Editing a nanobody against a KH type-2 domain-containing protein

The starting design is a nanobody that sits across helix, loop and strand residues of a KH type-2 domain-containing protein from Candidatus Woesebacteria. Every structure and binding outcome here is computed rather than measured. Numbering is sequential along each chain, not by an antibody scheme.

Target: MKDFLDFMLKNIISDGYEIEEVEEEGRLNLNVSVDKDKVGLVIGKGGRIIQAIQDLVRVKARLENKFVYVNVKER

Starting design: QVQLVESGGGLVQAGDSLRLSCAASGRTSGLVELGWFRQAPGKERERVASILTRSGIIDYADSVKGRFTISRDNAKRTLYLQMNTLKPEDTAVYYCAAQDNYGKVYWGQGTQVTVSS

Modelled complex:
């Protein structure tokens, strides 16, 4: 899942982020730390970009045995 | 909060059919994924079938494809799993599960399905 998310983020902001993949009970967390000046680009107006990212990650994750969620924080 | 309650499990013979139901209650309007998982003794829990609620995309594990059908009735807030041509290897505890828009995952208590040869 990490590589798929990295592909999408590279097409949005090129760099200025890190992705950590952390599994908890039944859920795969994709933790994205984003530079302050780029966090708005990842989230998008009204959360539209991050919501689209979540939807696409869920489509990809149906090939996995886990639920998935993308967490975004500023670094 | 969301509560999920499974029913319809039991003991059957190979080749038989069963239909599992999952009644959902609470704040169910925000659920973005619904699914059935199973866990056999000594094995990890595996996804059996799932529905993405926004797109309607449905997926099945290869081991059940063509034999199992996931469906839902939104008016009744119920998720179904029709299991046809059951095999002994389908023996497991079956769990209903859902994820909301904030990422929280809800699990039912599970229902035992046992398939004898």
């Amino acid at each position: 899942m990490k590589d798929f998310l990295d592909f999408m983020l590279k097409n949005i902001i090129s760099d200025g982020y890190e992705i950590e993949e952390v599994e908890e009970e039944g859920r795969l967390n994709l933790n994205v730390s984003v530079d302050k000046d780029k966090v708005g680009l990842v989230i998008g107006k009204g959360g539209r970009i991050i919501q689209a990212i979540q939807d696409l990650v869920r489509v990809k994750a149906r090939l996995e045995n886990k639920f998935v969620y993308v967490n975004v924080k500023e670094r | 909060q969301v509560q999920l309650v499974e029913s319809g499990g039991g003991l059957v013979q190979a080749g038989d059919s069963l239909r599992l139901s999952c009644a959902a209650s609470g704040r169910t309007s925000g659920l973005v994924e619904l699914g059935w998982f199973r866990q056999a003794p000594g094995k990890e829990r595996e996804r059996v079938a799932s529905i993405l609620t926004r797109s309607g995309i449905i997926d099945y594990a290869d081991s059940v494809k063509g034999r199992f059908t996931i469906s839902r009735d939104n008016a009744k807030r119920t998720l179904y799993l029709q299991m046809n041509t059951l095999k002994p290897e389908d023996t497991a505890v079956y769990y209903c599960a859902a994820q909301d828009n904030y990422g929280k995952v809800y699990w039912g208590q599970g229902t035992q399905v046992t398939v004898s040869s």

The binder's CDR2 lies against the target's helical Asp55, Arg58 and Val59 and the loop residue Arg62. Side chains from CDR1, CDR3 and the framework surround target Phe67, while binder Arg47 hydrogen-bonds to the target's backbone nearby.

What happens with glutamate in place of the binder's Gly103 and leucine in place of Val105? The glycine's backbone hydrogen-bonds to target Arg27, and the valine rests against Arg27 and Phe67. Computed binding goes down sharply. The model finds no reliable placement, perhaps because this part of CDR3 has little room for larger side chains.

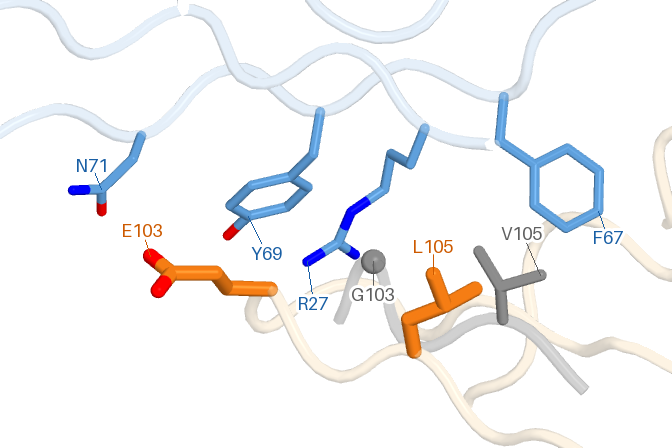
Glu103 and Leu105 are shown with target Arg27 and Phe67, with old side chains gray, new ones orange and target residues blue. These views use one predicted model apiece and draw its polar contacts as dashes; the discussion ignores those that don't recur across predictions.

What about threonine in place of the binder's Val32, tryptophan for Gln99, alanine for Gly103 and tyrosine for Val105? Val32 touches target Arg58, Gln99 meets target Phe67 and the Val68 backbone, and the other two hold target Arg27, with the valine also on Phe67. The predicted loss is large. No dependable pose emerges, and added bulk in CDR3 is a possible cause.

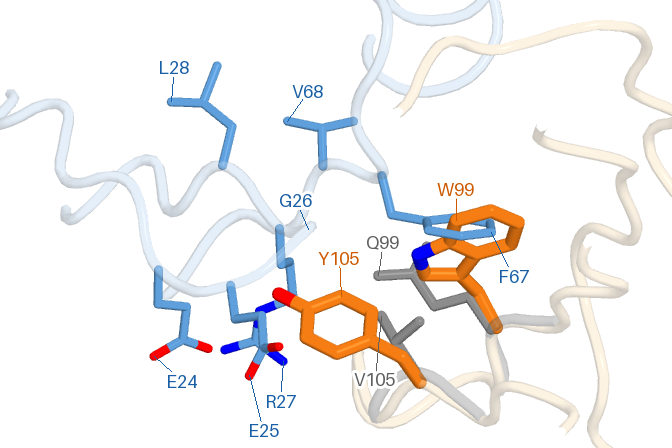
Tyr105 and Trp99 are overlaid on the earlier pose, with target Arg27, Phe67 and Val68.

How does the binder fare with phenylalanine in place of Ile57, glutamate for Asp59 and arginine for Gly103? The old residues contact target Val59, Arg62 and Arg27, respectively. This variant is far less likely to bind, by the model, which cannot place it with confidence. The new arginine might repel target Arg27, though that edit is not isolated.

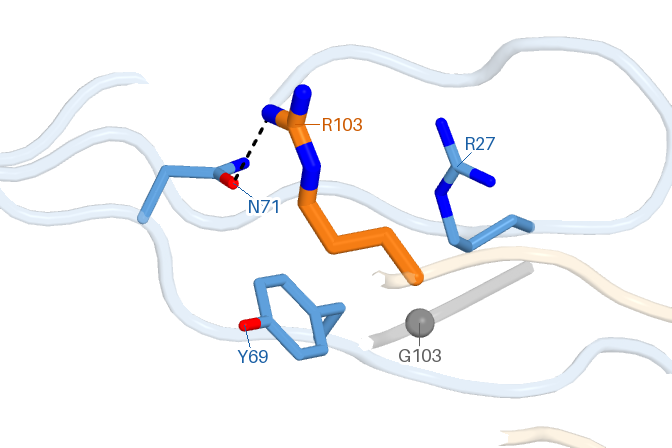
Arginine at binder position 103 appears with target Arg27, Tyr69 and Asn71.

What comes of glutamate in place of the binder's Asp59 and serine in place of Ala98? The aspartate forms a salt bridge with target Arg62, while the alanine grazes target Phe67. The pair is predicted to strengthen binding and becomes the baseline, the design on which further edits are made. Both positions keep the same contacts, so these do not explain the gain.

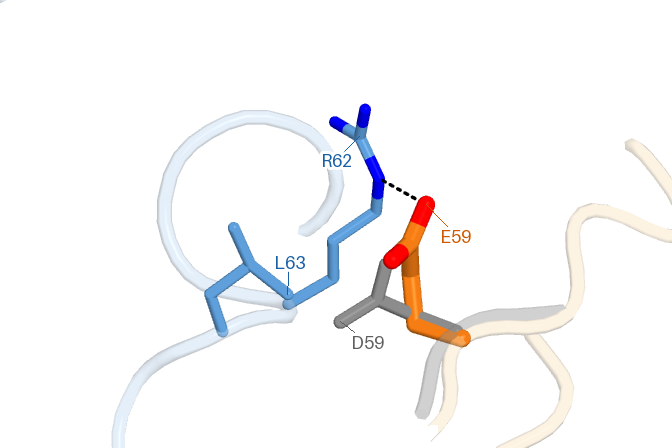
Glutamate at binder position 59 appears with target Arg62 and Leu63.

What if the binder takes tyrosine in place of Val32, aspartate for Ser50 and tryptophan for Ile57? The valine leans on target Arg58, the serine brushes Arg62, and the isoleucine now only skims Val59 and Arg62. The edits are predicted to destabilize the complex severely. The pose is uncertain, possibly because two large rings crowd the target's helix.

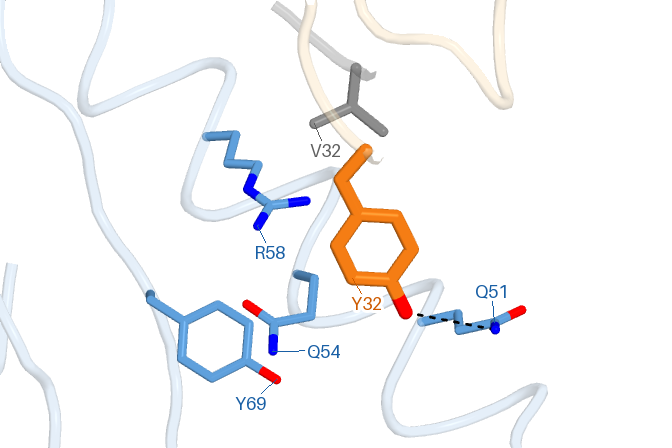
Tyrosine at binder position 32 is drawn with target Gln54, Arg58 and Tyr69.

What follows from valine in place of the binder's Glu33, lysine for Arg54, tyrosine for Ser98 and lysine for Val105? The arginine pairs with target Asp55. The others touch target Phe67, the serine only faintly, and Val105 also meets target Arg27. Computed binding falls steeply, leaving no trustworthy pose. A lysine beside target Arg27 could be unfavorable, but any of the edits may contribute.

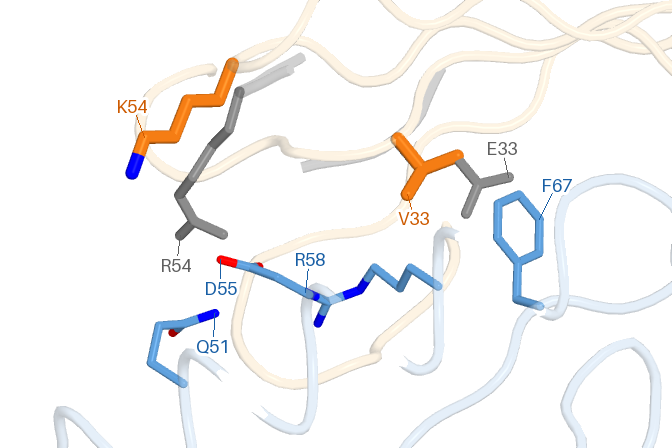
Lys54 and Val33 are overlaid on the earlier pose, with target Asp55 and Phe67.

How about aspartate in place of the binder's Glu33, isoleucine for Glu59, valine for Asn101 and methionine for Tyr102? In order, the old residues press on target Phe67, form a salt bridge with Arg62, hydrogen-bond to Gln51 and graze Tyr69. The result is a predicted gain, and all four edits enter the baseline. Asp33 still meets target Phe67 and Ile59 lies against target Arg62, but the salt bridge and hydrogen bond are gone, and Val101 and Met102 make only glancing contact. The shorter acid may fit better beside Phe67, although the contacts do not settle this.

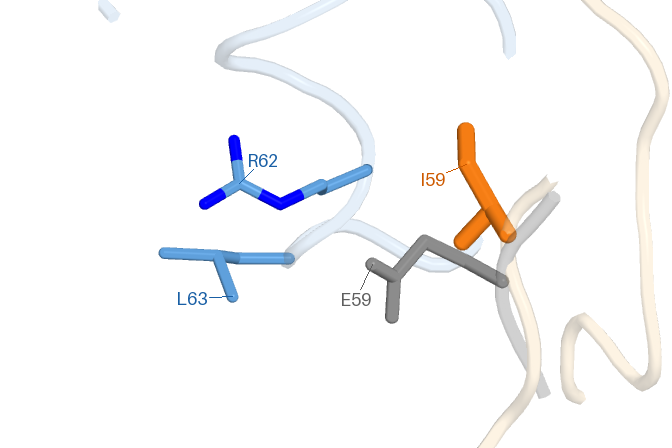
Isoleucine at binder position 59 is shown with target Arg62 and Leu63.

What is the effect of lysine in place of the binder's Arg54, alanine for Ser98 and arginine for Val101? Arg54 packs and pairs with target Asp55, close to the like-charged Arg58, while the others brush target Phe67 and Tyr69, respectively. Computed binding goes down. Lysine keeps the salt bridge and avoids the like charge but loses the packing, and the other two remain peripheral. Charge alone may be insufficient at position 54, or losing the serine may matter.

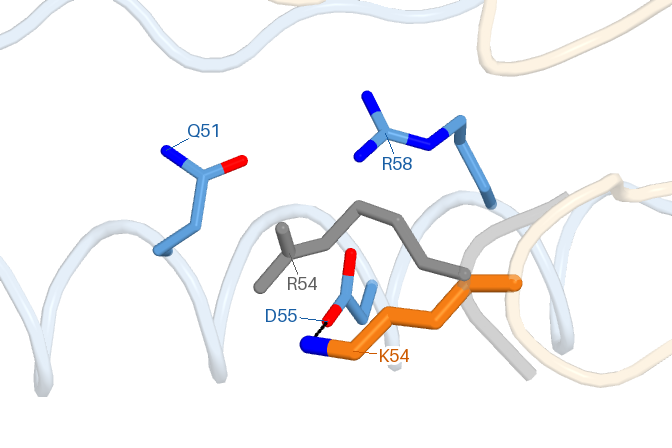
Lysine at binder position 54 appears with target Gln51, Asp55 and Arg58.

What happens with histidine in place of the binder's Ile57, valine for Ile59 and asparagine for Val105? The isoleucines rest on target Val59 and Arg62, and Val105 on target Arg27 and Phe67. This brings a large predicted loss and no settled pose. Putting polar groups at two nonpolar contacts is a plausible cause.

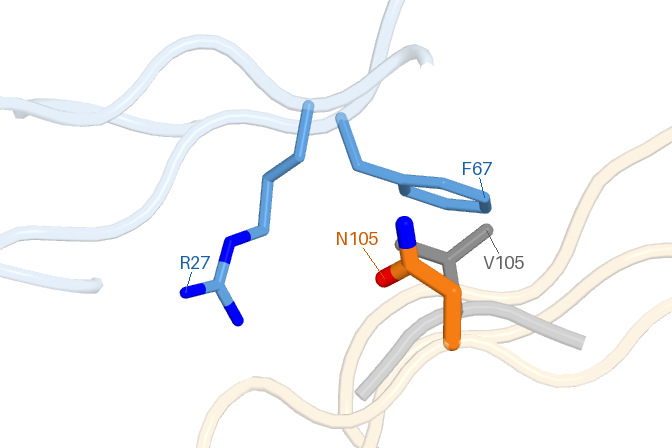
Asparagine at binder position 105 is drawn with target Arg27 and Phe67.

What about threonine in place of the binder's Ile59, glycine for Ala97 and leucine for Gln99? The isoleucine touches target Arg62 and the others Phe67, with the glutamine also bonding to the target's Val68 backbone. Predicted binding is about level, and the baseline stays. Leucine keeps the Phe67 contact without the hydrogen bond, and glycine hardly reaches the ring. Threonine hydrogen-bonds to target Arg62 and meets Leu63, while the framework's contacts with that loop shift, so gains there may offset the losses.

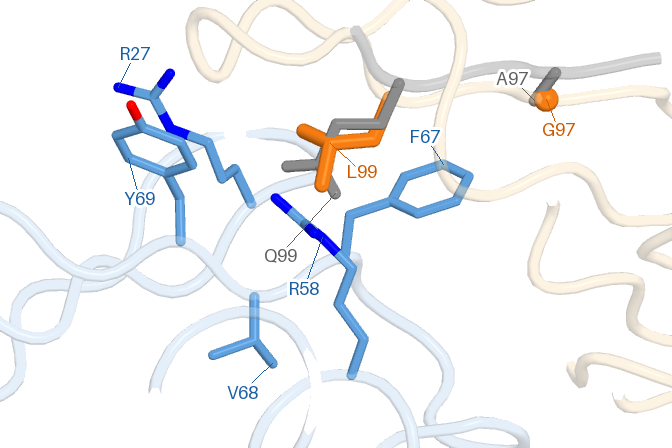
The edits to Leu99 and Gly97 appear with target Phe67 and Val68.

How does the binder respond to glutamate in place of Asp33, arginine for Gln99 and asparagine for Val101? The first two old residues touch target Phe67, the glutamine bonds to the Val68 backbone, and the valine skims Tyr69. The variant is predicted to weaken binding greatly, and its placement is unreliable. Since Glu33 and Asn101 occur in earlier baselines, the long, charged arginine is the likeliest cause.

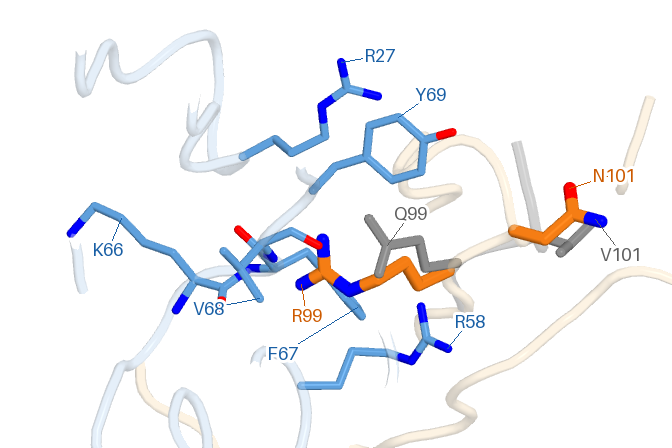
Arg99 and Asn101 are overlaid on the earlier pose, with target Arg58, Phe67, Val68 and Tyr69.

What comes of isoleucine in place of the binder's Leu52, phenylalanine for Ile59 and tryptophan for Gly103? Leu52 covers target Arg58 and Val59, Ile59 meets target Arg62, and the glycine's backbone bonds to target Arg27. By the model, the variant is much less likely to bind. No clear pose is found, and the rings or the altered branching may spoil the fit.

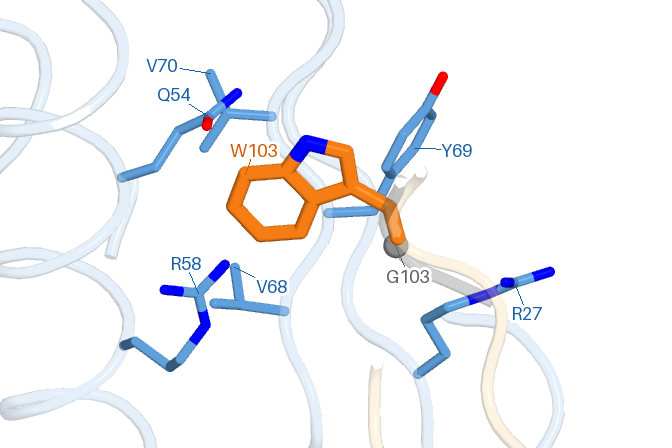
Tryptophan at binder position 103 is shown with target Arg27, Arg58 and Tyr69.

What if the binder has glutamate in place of Asp33, aspartate for Ile59, leucine for Gln99 and asparagine for Val101? On the target, the old residues respectively touch Phe67, touch Arg62, engage Phe67 and the Val68 backbone, and brush Tyr69. Computed binding drops a long way, with no convincing pose. Three edits restore starting residues and leucine is tolerated in an earlier variant, so the combination seems responsible.

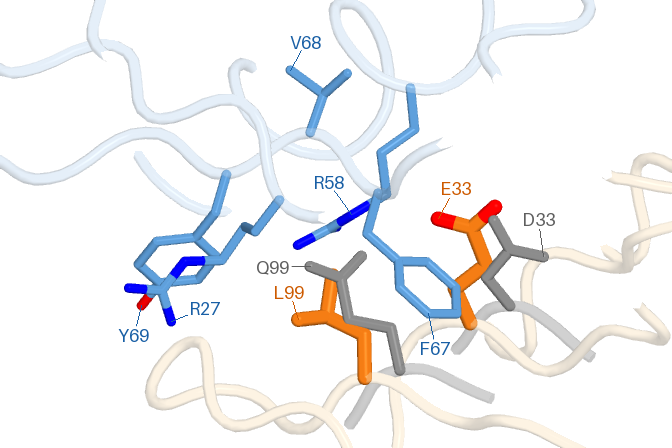
The edits to Leu99 and Glu33 are drawn with target Arg58, Phe67 and Val68.

What follows from alanine in place of the binder's Val32 and isoleucine in place of Leu52? Both old residues lie against target Arg58, and the leucine also against Val59. The predicted loss is large. Alanine scarcely reaches Arg58, isoleucine trades Val59 for Asp55, and binder Arg54 stops packing against that aspartate. New hydrogen bonds from CDR3 do not compensate, which suggests that a close fit on the helix matters.

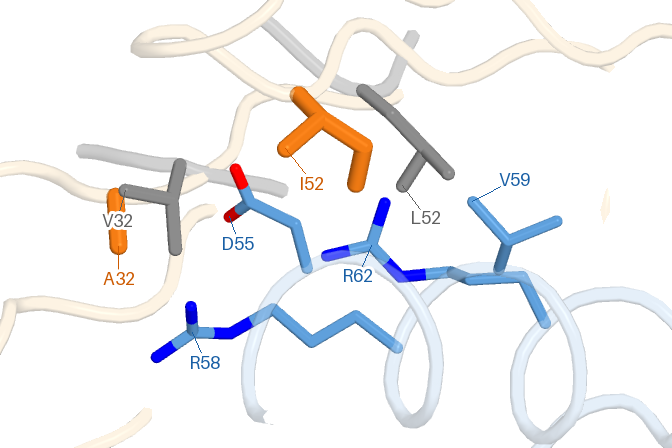
The edits to Ile52 and Ala32 appear with target Asp55, Arg58 and Val59.

How about tyrosine in place of the binder's Arg54, alanine for Ile59 and alanine for Met102? The arginine forms a salt bridge with target Asp55, the isoleucine meets Arg62, and the methionine grazes Arg27 and Tyr69. These edits are predicted to destabilize the complex. Tyrosine only brushes Asp55, Ala59 touches target Arg62 and Leu63, and Ala102 stays marginal. The lost salt bridge probably outweighs the added loop contacts.

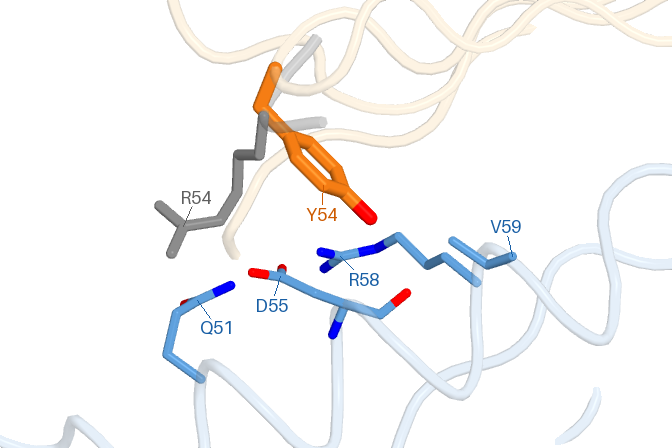
Tyrosine at binder position 54 is shown with target Asp55, Arg58 and Val59.

What happens with aspartate in place of the binder's Ile59, asparagine for Val101 and tyrosine for Met102? The isoleucine rests on target Arg62, and the others skim Tyr69, the methionine also Arg27. Computed binding goes up, and this becomes the baseline. Aspartate forms a salt bridge with target Arg62 and touches Leu63, asparagine hydrogen-bonds to Gln51, and tyrosine stays at the edge. Binder Arg45 and Arg47 gain hydrogen bonds to the target's loop, though Arg47 loses one to target Lys66. The restored polar contacts plausibly contribute to the gain.

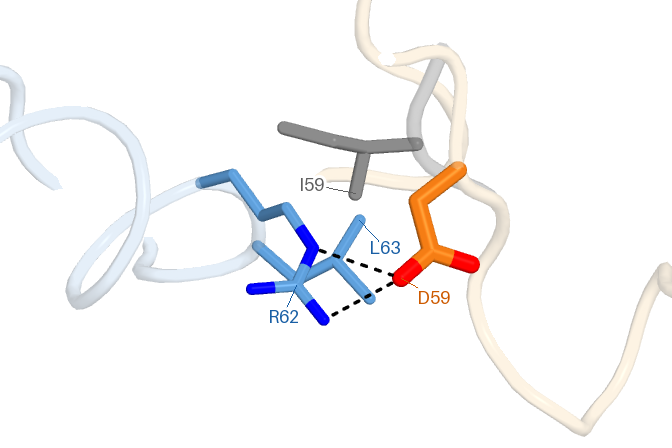
Aspartate at binder position 59 appears with target Arg62 and Leu63.

That variant is the best design overall: QVQLVESGGGLVQAGDSLRLSCAASGRTSGLVDLGWFRQAPGKERERVASILTRSGIIDYADSVKGRFTISRDNAKRTLYLQMNTLKPEDTAVYYCASQDNYGKVYWGQGTQVTVSS

It shows a large predicted gain over the start, yet differs only by aspartate in place of Glu33 and serine in place of Ala98. Neither edit is tested alone, so the credit belongs to the pair.

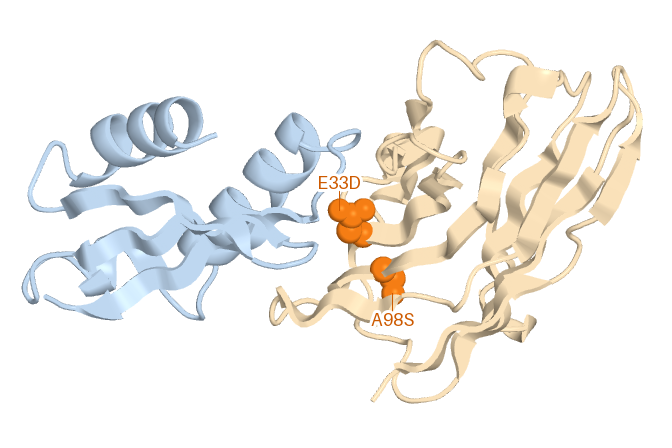
The whole final complex is shown, target pale blue and binder pale orange, with side chains that differ from the start as orange spheres.

The predictions favor a binder that surrounds target Phe67 with aromatic Phe37 and Trp107, compact Asp33, Ala97 and Val105, and Gln99, which also bonds to the target's backbone. On the helix, they favor aliphatic Val32, Leu52 and Ile57 against target Arg58 and Val59, with binder Arg54 paired to target Asp55. Binder position 59 accepts several side chains, but the best design uses aspartate against target Arg62, along with binder Arg47 on the loop and Asn101 bonded to target Gln51.

The predictions disfavor replacing the binder's Arg54, reshaping Val32 and Leu52, and adding bulky rings at the interface. Every variant that alters Gly103 or Val105 shows a large predicted loss, always alongside other edits, so glycine and valine are the safer choices there.